Interviewer: The target is a bacterial N-acetyltransferase: MQNSWYTCSAYHRDQLVGFGRLISDGIIHALILDLIILPEYQSQGLGKRILEQLVNKCKTHQIRDIQLFSAKDKAGFYEKSGFTKRPELSPGMELKWFRKD

The starting design is an 86-residue minibinder: SDGEIEFFEMEINMSPKEMGEELESSIARVEALSPKYRRIVRRARRVLRKHKAKGDSLSLEDMMGPMGTNFFPALATLLFILKKNQ

The two are predicted to dock like this:
């Protein structure tokens, strides 16, 4: 089984102005890894449109568990699109490890 | 209208080595189209050199984070340009 990678990009006159990306097991889980809009193009609905395309891709593949780690102060944006914060007492967890090469 | 924002979707089912080969091929094809893409081509070549220095693998940095990872946005941009000019 191959990993599924999916991107949605937005362009204004060949300039990349927005980008969204996800990974998925292709079965039930997806993780949205990037959702980036250039500052000059923010607050114009591009982020919502890209997010909708990523979510719709998951839905067409019957992927029901879509997760992400929200940037600071962006939870409201995702909540308007149907995402729910994790409970305060059940945080996301991370382990950072640096490869020494 | 200001509805000139164009969207491009890309689904990737290739190995890291195959993705590097696709990036290299796409660079050459876009470069052949027009010198107006010179800056895009130069940026994509930096991404390709970084990828080859990693032995045709993708690191967590290339797969995660903002546009600063550069691999997937670079490939998507070249493919968008090729589609637009087909």
């Amino acid at each position: 089984m191959q990993n599924s990678w999916y991107t949605c990009s937005a362009y204004h006159r060949d300039q990349l102005v927005g980008f969204g990306r996800l990974i998925s097991d292709g079965i039930i889980h997806a993780l949205i890894l990037d959702l980036i809009i250039l500052p000059e193009y923010q607050s114009q609905g591009l982020g919502k449109r890209i997010l909708e395309q990523l979510v719709n891709k998951c839905k067409t593949h019957q992927i029901r568990d879509i997760q992400l780690f929200s940037a600071k102060d962006k939870a409201g944006f995702y909540e308007k699109s149907g995402f729910t914060k994790r409970p305060e007492l059940s945080p996301g967890m991370e382990l950072k490890w640096f490869r020494k090469d | 209208s200001d509805g000139e924002i164009e969207f491009f979707e890309m689904e990737i089912n290739m190995s890291p080595k195959e993705m590097g080969e696709e990036l290299e091929s796409s660079i050459a094809r876009v470069e052949a189209l027009s010198p107006k893409y010179r800056r895009i081509v130069r940026r994509a070549r930096r991404v390709l050199r970084k990828h080859k220095a990693k032995g045709d693998s993708l690191s967590l940095e290339d797969m995660m984070g903002p546009m600063g990872t550069n691999f997937f946005p670079a490939l998507a941009t070249l493919l968008f340009i090729l589609k637009k000019n087909q």

Where do they meet?

Designer: The binder's first strand pairs with the target strand running from Trp5 to Tyr11, while binder helices cover the target's Trp5, Tyr11, Phe19 and Arg21. All structures and binding effects here are computed estimates awaiting experimental confirmation.

Interviewer: Each round starts from the best design so far, the incumbent. What does E11D do to the strength of the complex?

Designer: Nothing notable is predicted, so the starting design stays. The binder's Glu11, on the pairing strand, forms a salt bridge with target Lys57, and the shorter aspartate keeps it.

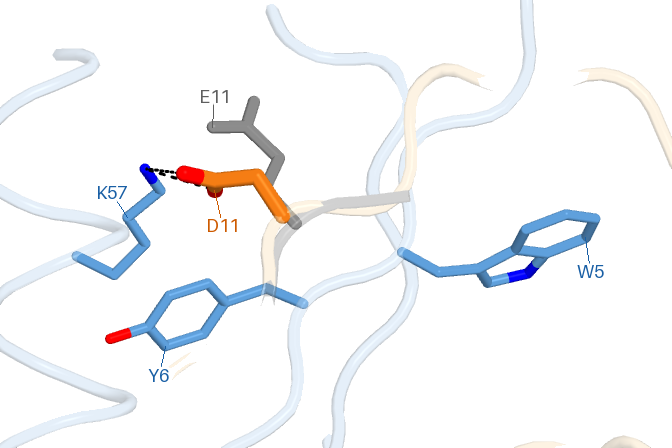
E11D beside target Trp5, Tyr6 and Lys57, with the old side chain gray, the new one orange and target residues blue. Throughout, dashed lines are the polar contacts of just the one model drawn; the text goes by what most predictions agree on, which may be fewer bonds.

Interviewer: Would E4Y compromise the binder's hold?

Designer: The modelled hold stays about the same, and the mutation is set aside. This loop position trades a salt bridge to target Arg13 for glancing contact, which suggests the bridge is dispensable.

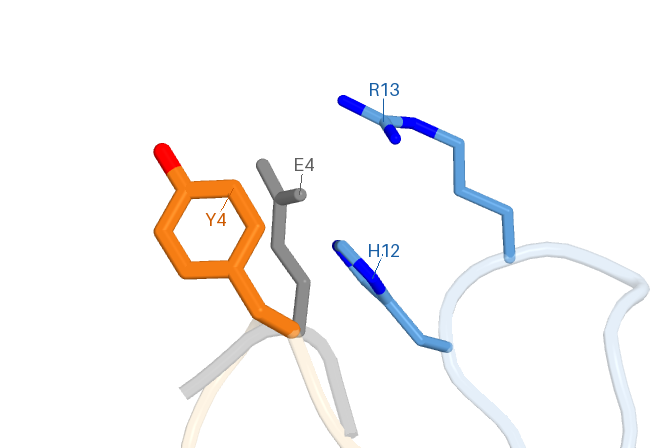
E4Y beside target His12 and Arg13.

Interviewer: How does E4I with I12M fare?

Designer: Better in the prediction, making it the incumbent. Binder Ile4 only grazes the target, while Met12 keeps the backbone hydrogen bond to target Trp5 but loses isoleucine's packing there. Elsewhere, binder Asn13 and Thr69 gain hydrogen bonds to target Ser4 and Arg21 respectively, though binder Met67 loses contacts. The benefit may be indirect, and neither mutation can be credited alone.

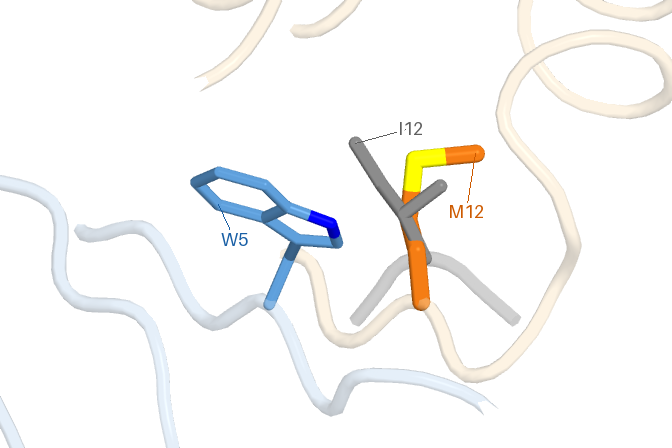
I12M beside target Trp5.

Interviewer: Does E11N hurt binding?

Designer: Yes, it is predicted to, so Glu11 stays. The glutamate pairs with target Lys57 and hydrogen-bonds to target His61. Asparagine, shorter and uncharged, does neither, which plausibly explains the decline.

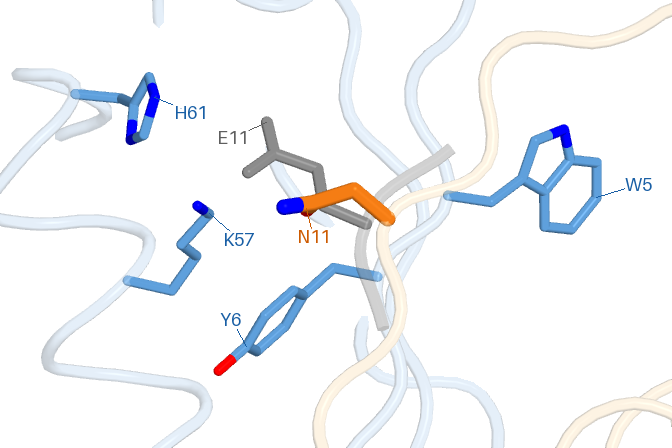
E11N with target Trp5, Tyr6, Lys57 and His61.

Interviewer: Would M64E with F80Y outcompete the incumbent?

Designer: No, it is expected to lose. The binder's helical Met64 rests against target Ile23 and Leu33, whereas glutamate finds no lasting contact. Either ring at binder position 80 meets target Tyr11. Lost hydrophobic contact seems the likelier cause, but this round doesn't separate the mutations.

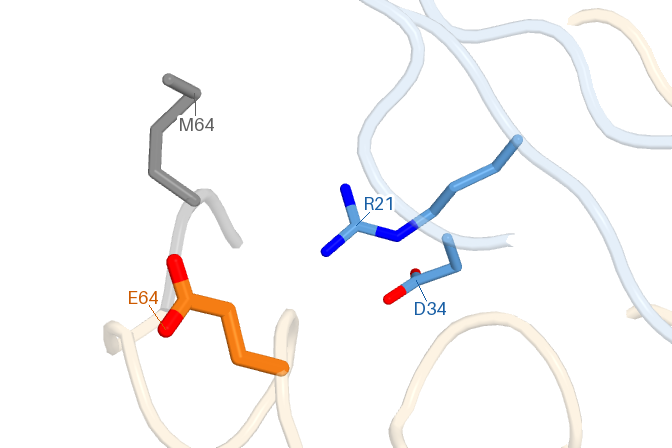
M64E near target Arg21 and Asp34, with the old binder laid onto the new pose.

Interviewer: Does I5V help or hurt?

Designer: It hurts predicted binding and is dropped. The binder's loop residue Ile5 nestles among target Ala10, Tyr11, His12, Tyr41 and Leu46. Valine, a carbon smaller, reaches only Ala10 and Leu46, so it probably underfills this pocket.

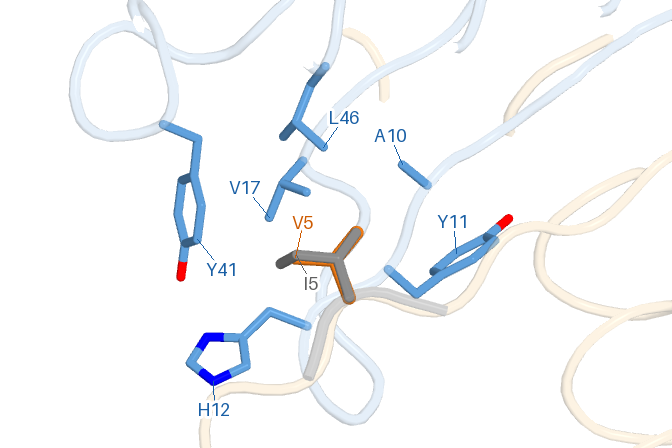
I5V among target Ala10, Tyr11, His12, Val17, Tyr41 and Leu46.

Interviewer: What does L60E do to the complex?

Designer: It strengthens the modelled complex and joins the incumbent. The binder's helical Leu60 leans on target Trp5, while glutamate only brushes that residue and target Asn3. Binder Phe8 also gains a hydrogen bond to target Ser9, but these contacts don't readily explain the improvement.

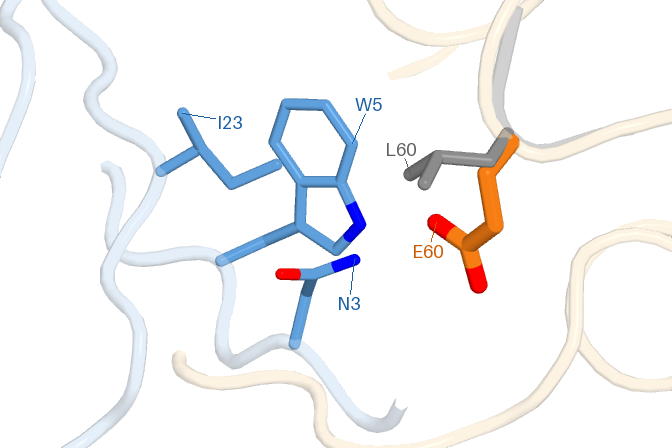
L60E near target Asn3, Trp5 and Ile23.

Interviewer: Is F8E likely to compromise the hold?

Designer: Yes, the predicted loss is large, so Phe8 stays. Glutamate retains the backbone pairing with target Ser9 and contact with target Tyr11. However, the additional bond to Ser9 goes, as does a hydrogen bond from binder Thr77 to Tyr11. A charged group is probably a poor substitute for a nonpolar ring beside that tyrosine.

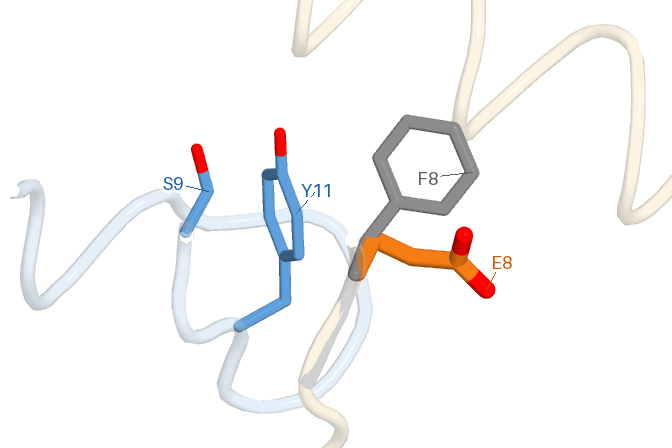
F8E beside target Ser9 and Tyr11.

Interviewer: How does F7L compare with the incumbent?

Designer: About equally in the prediction, and it isn't kept. On the binder strand, Phe7 contacts target Ala10, Leu46, Arg49, Ile50 and Gln53. Leucine gives up Leu46 and Ile50 but picks up target Cys8, so a smaller hydrophobic group seems adequate.

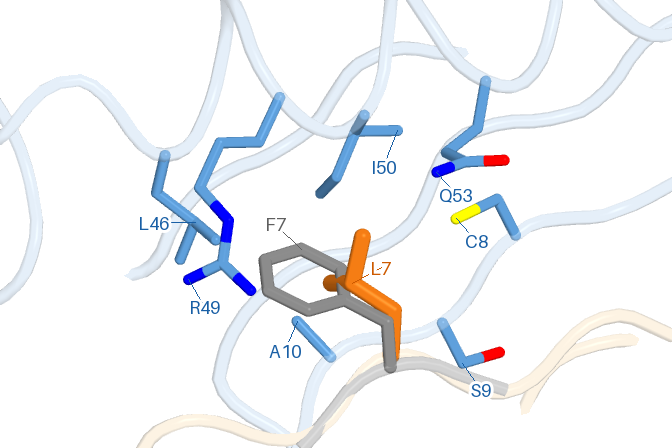
F7L among target Cys8, Ala10, Leu46, Arg49, Ile50 and Gln53.

Interviewer: Does E11D hurt binding on the present incumbent?

Designer: Yes, computed binding is far worse, so Glu11 remains. Here it lies against target Tyr6. Aspartate instead bridges to target Lys57, and binder Met64 loses touch with target Leu33. The contacts don't fully explain so large a drop. Since the same mutation is neutral in the starting design, its effect appears to depend on the surrounding sequence.

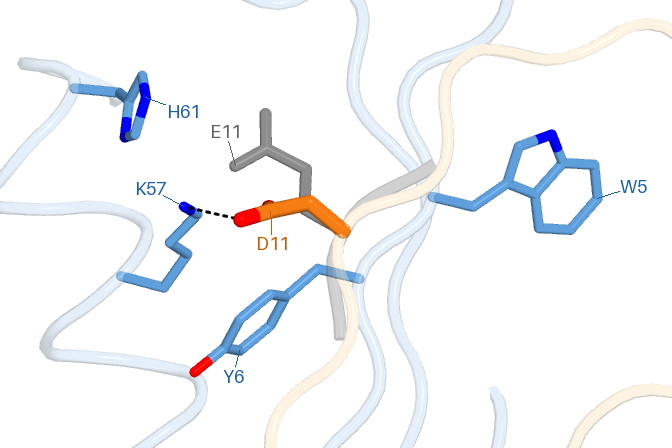
E11D with target Trp5, Tyr6, Lys57 and His61.

Interviewer: Would E6Q outcompete the incumbent?

Designer: They look evenly matched in the model, so the incumbent stands. Both residues bond to target Tyr11 backbone to backbone, an interaction that should need no side-chain charge.

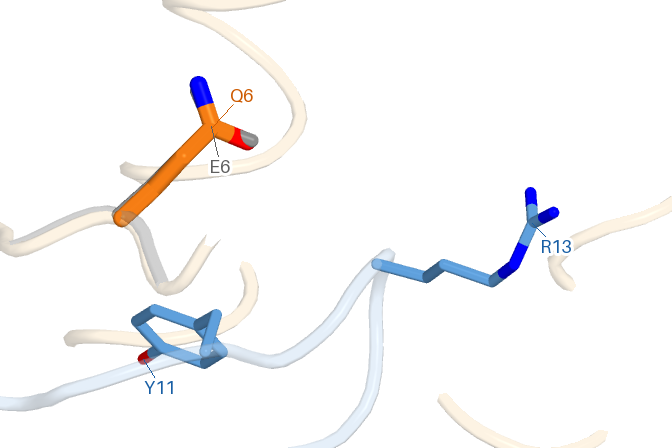
E6Q beside target Tyr11 and Arg13.

Interviewer: Does P73I help or hurt?

Designer: It helps predicted binding and is carried forward. The binder's Pro73 touches target Phe19; isoleucine keeps that contact and extends to target Leu16. Binder Thr69 also settles against Phe19. Fuller coverage of this hydrophobic patch is a plausible reason, and removing a proline may also suit the helix it sits in.

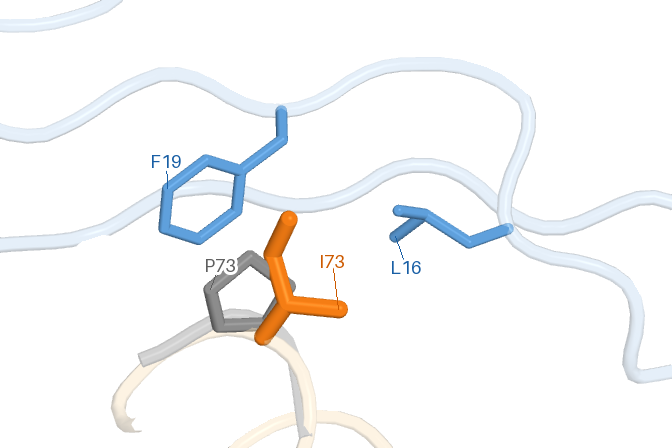
P73I beside target Leu16 and Phe19.

Interviewer: What do D2Y and T69Y together do to the complex?

Designer: They are predicted to weaken it, and neither is kept. In the binder's opening loop, Asp2 forms a salt bridge with target Arg13 and a backbone hydrogen bond with target His12, while tyrosine makes no stable contact. Binder Tyr69 reaches target Ile36 but gives up threonine's hydrogen bonds to target Arg21 and Asp34. Either polar loss could be responsible.

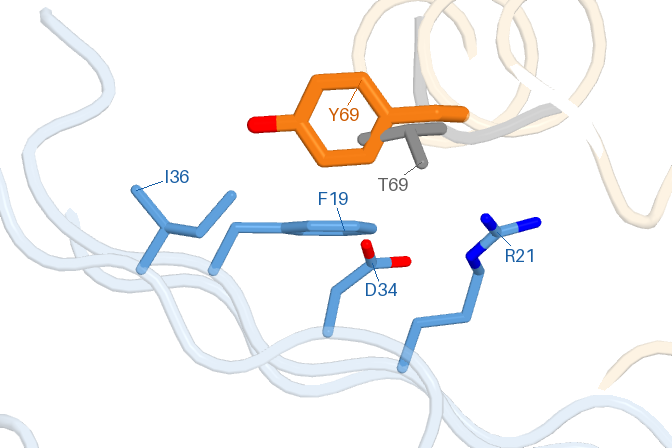
T69Y among target Phe19, Arg21, Asp34 and Ile36.

Interviewer: Would I73M with F80Y compromise the hold?

Designer: Unlikely; the expected hold is about the same, so the incumbent stays. Binder Met73 adds target Ile36 to isoleucine's contacts, and binder Tyr80 still meets target Tyr11. Both look tolerable, although opposing effects could be cancelling.

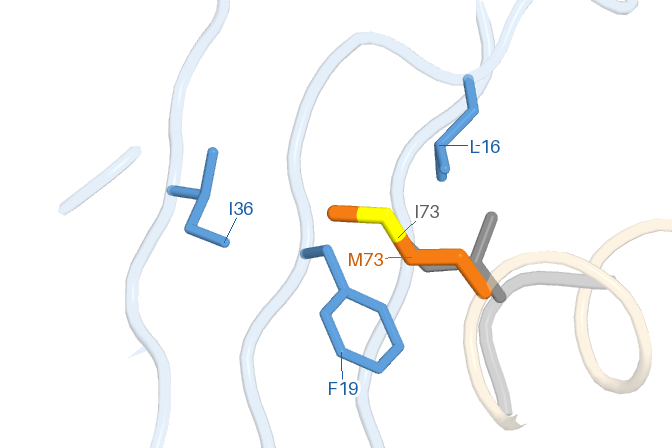
I73M beside target Leu16, Phe19 and Ile36.

Interviewer: How does N13F fare?

Designer: Worse in the prediction, so it is dropped. Just past the binder strand, Asn13 hydrogen-bonds to target Ser4. Phenylalanine still touches the serine, but its ring cannot supply that bond, which may explain the loss. Binder Ile5 and Thr69 also shed some packing.

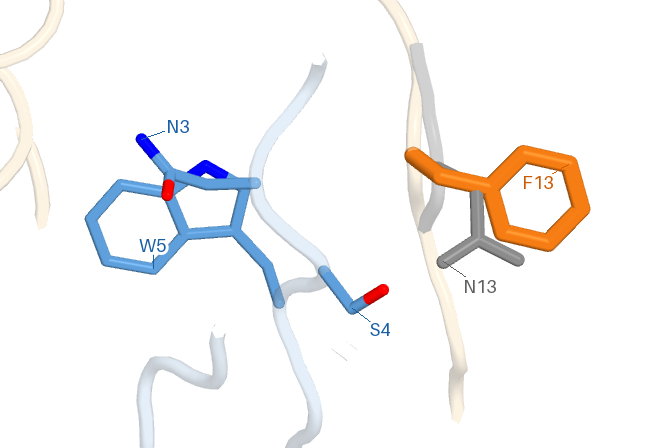
N13F near target Asn3, Ser4 and Trp5.

Interviewer: Does M10E with T69I hurt binding?

Designer: Yes, predicted binding falls sharply, and both are discarded. Binder Glu10 keeps the backbone pairing with target Thr7 but loses methionine's packing against it. Binder Ile69 loses contact with target Phe19 and the hydrogen bonds to target Arg21 and Asp34, presumably for want of a hydroxyl. The blame can't be divided between them.

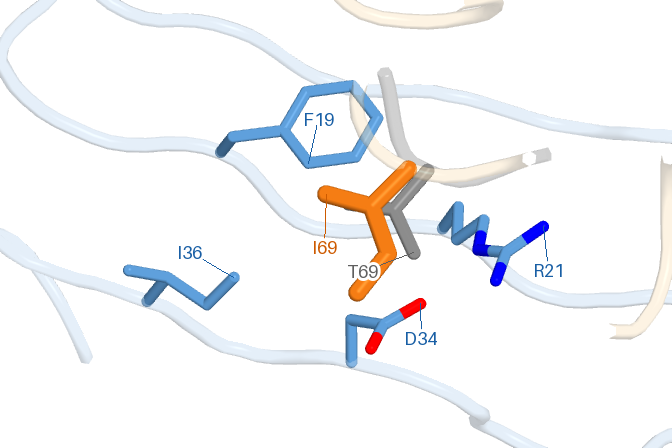
T69I among target Phe19, Arg21, Asp34 and Ile36.

Interviewer: Which design comes out best overall?

Designer: The one carrying E4I, I12M, L60E and P73I, which is predicted to bind far better than the start and has a confidently modelled interface. Its sequence is: SDGIIEFFEMEMNMSPKEMGEELESSIARVEALSPKYRRIVRRARRVLRKHKAKGDSLSEEDMMGPMGTNFFIALATLLFILKKNQ

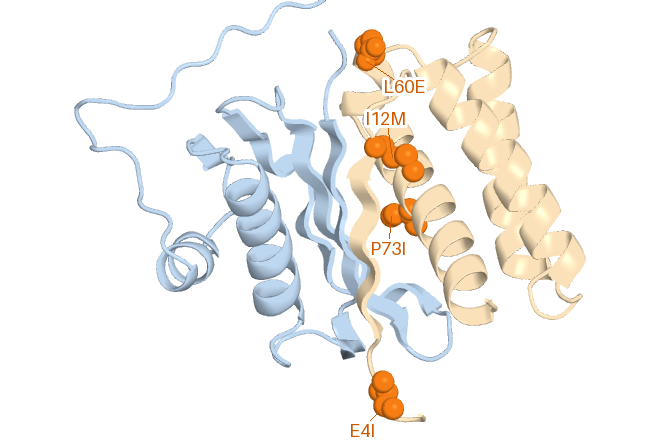
The final complex, with the target pale blue, the binder pale orange and side chains that differ from the start as orange spheres.

Interviewer: What does this target want from a binder?

Designer: The predictions favor a strand paired with the target's Trp5 to Tyr11 stretch, supported by hydrophobic side chains. On the binder, that means isoleucine over valine at 5, phenylalanine or leucine at 7, and phenylalanine at 8. At 73, they favor isoleucine, or perhaps methionine, covering target Leu16 and Phe19. Methionine at 10 and 64 also looks useful, though that evidence comes from paired mutations, as does the support for Ile4 with Met12.

Among the binder's polar residues, they favor Glu11, Asn13 and, for unclear reasons, Glu60. Paired rounds also suggest keeping Asp2 beside target Arg13, and Thr69 beside target Arg21 and Asp34. They disfavor shortening Glu11 in the improved binder, putting glutamate at 8 and probably at 10 or 64, and trading hydrogen bonds for bulk at 13 and probably at 69.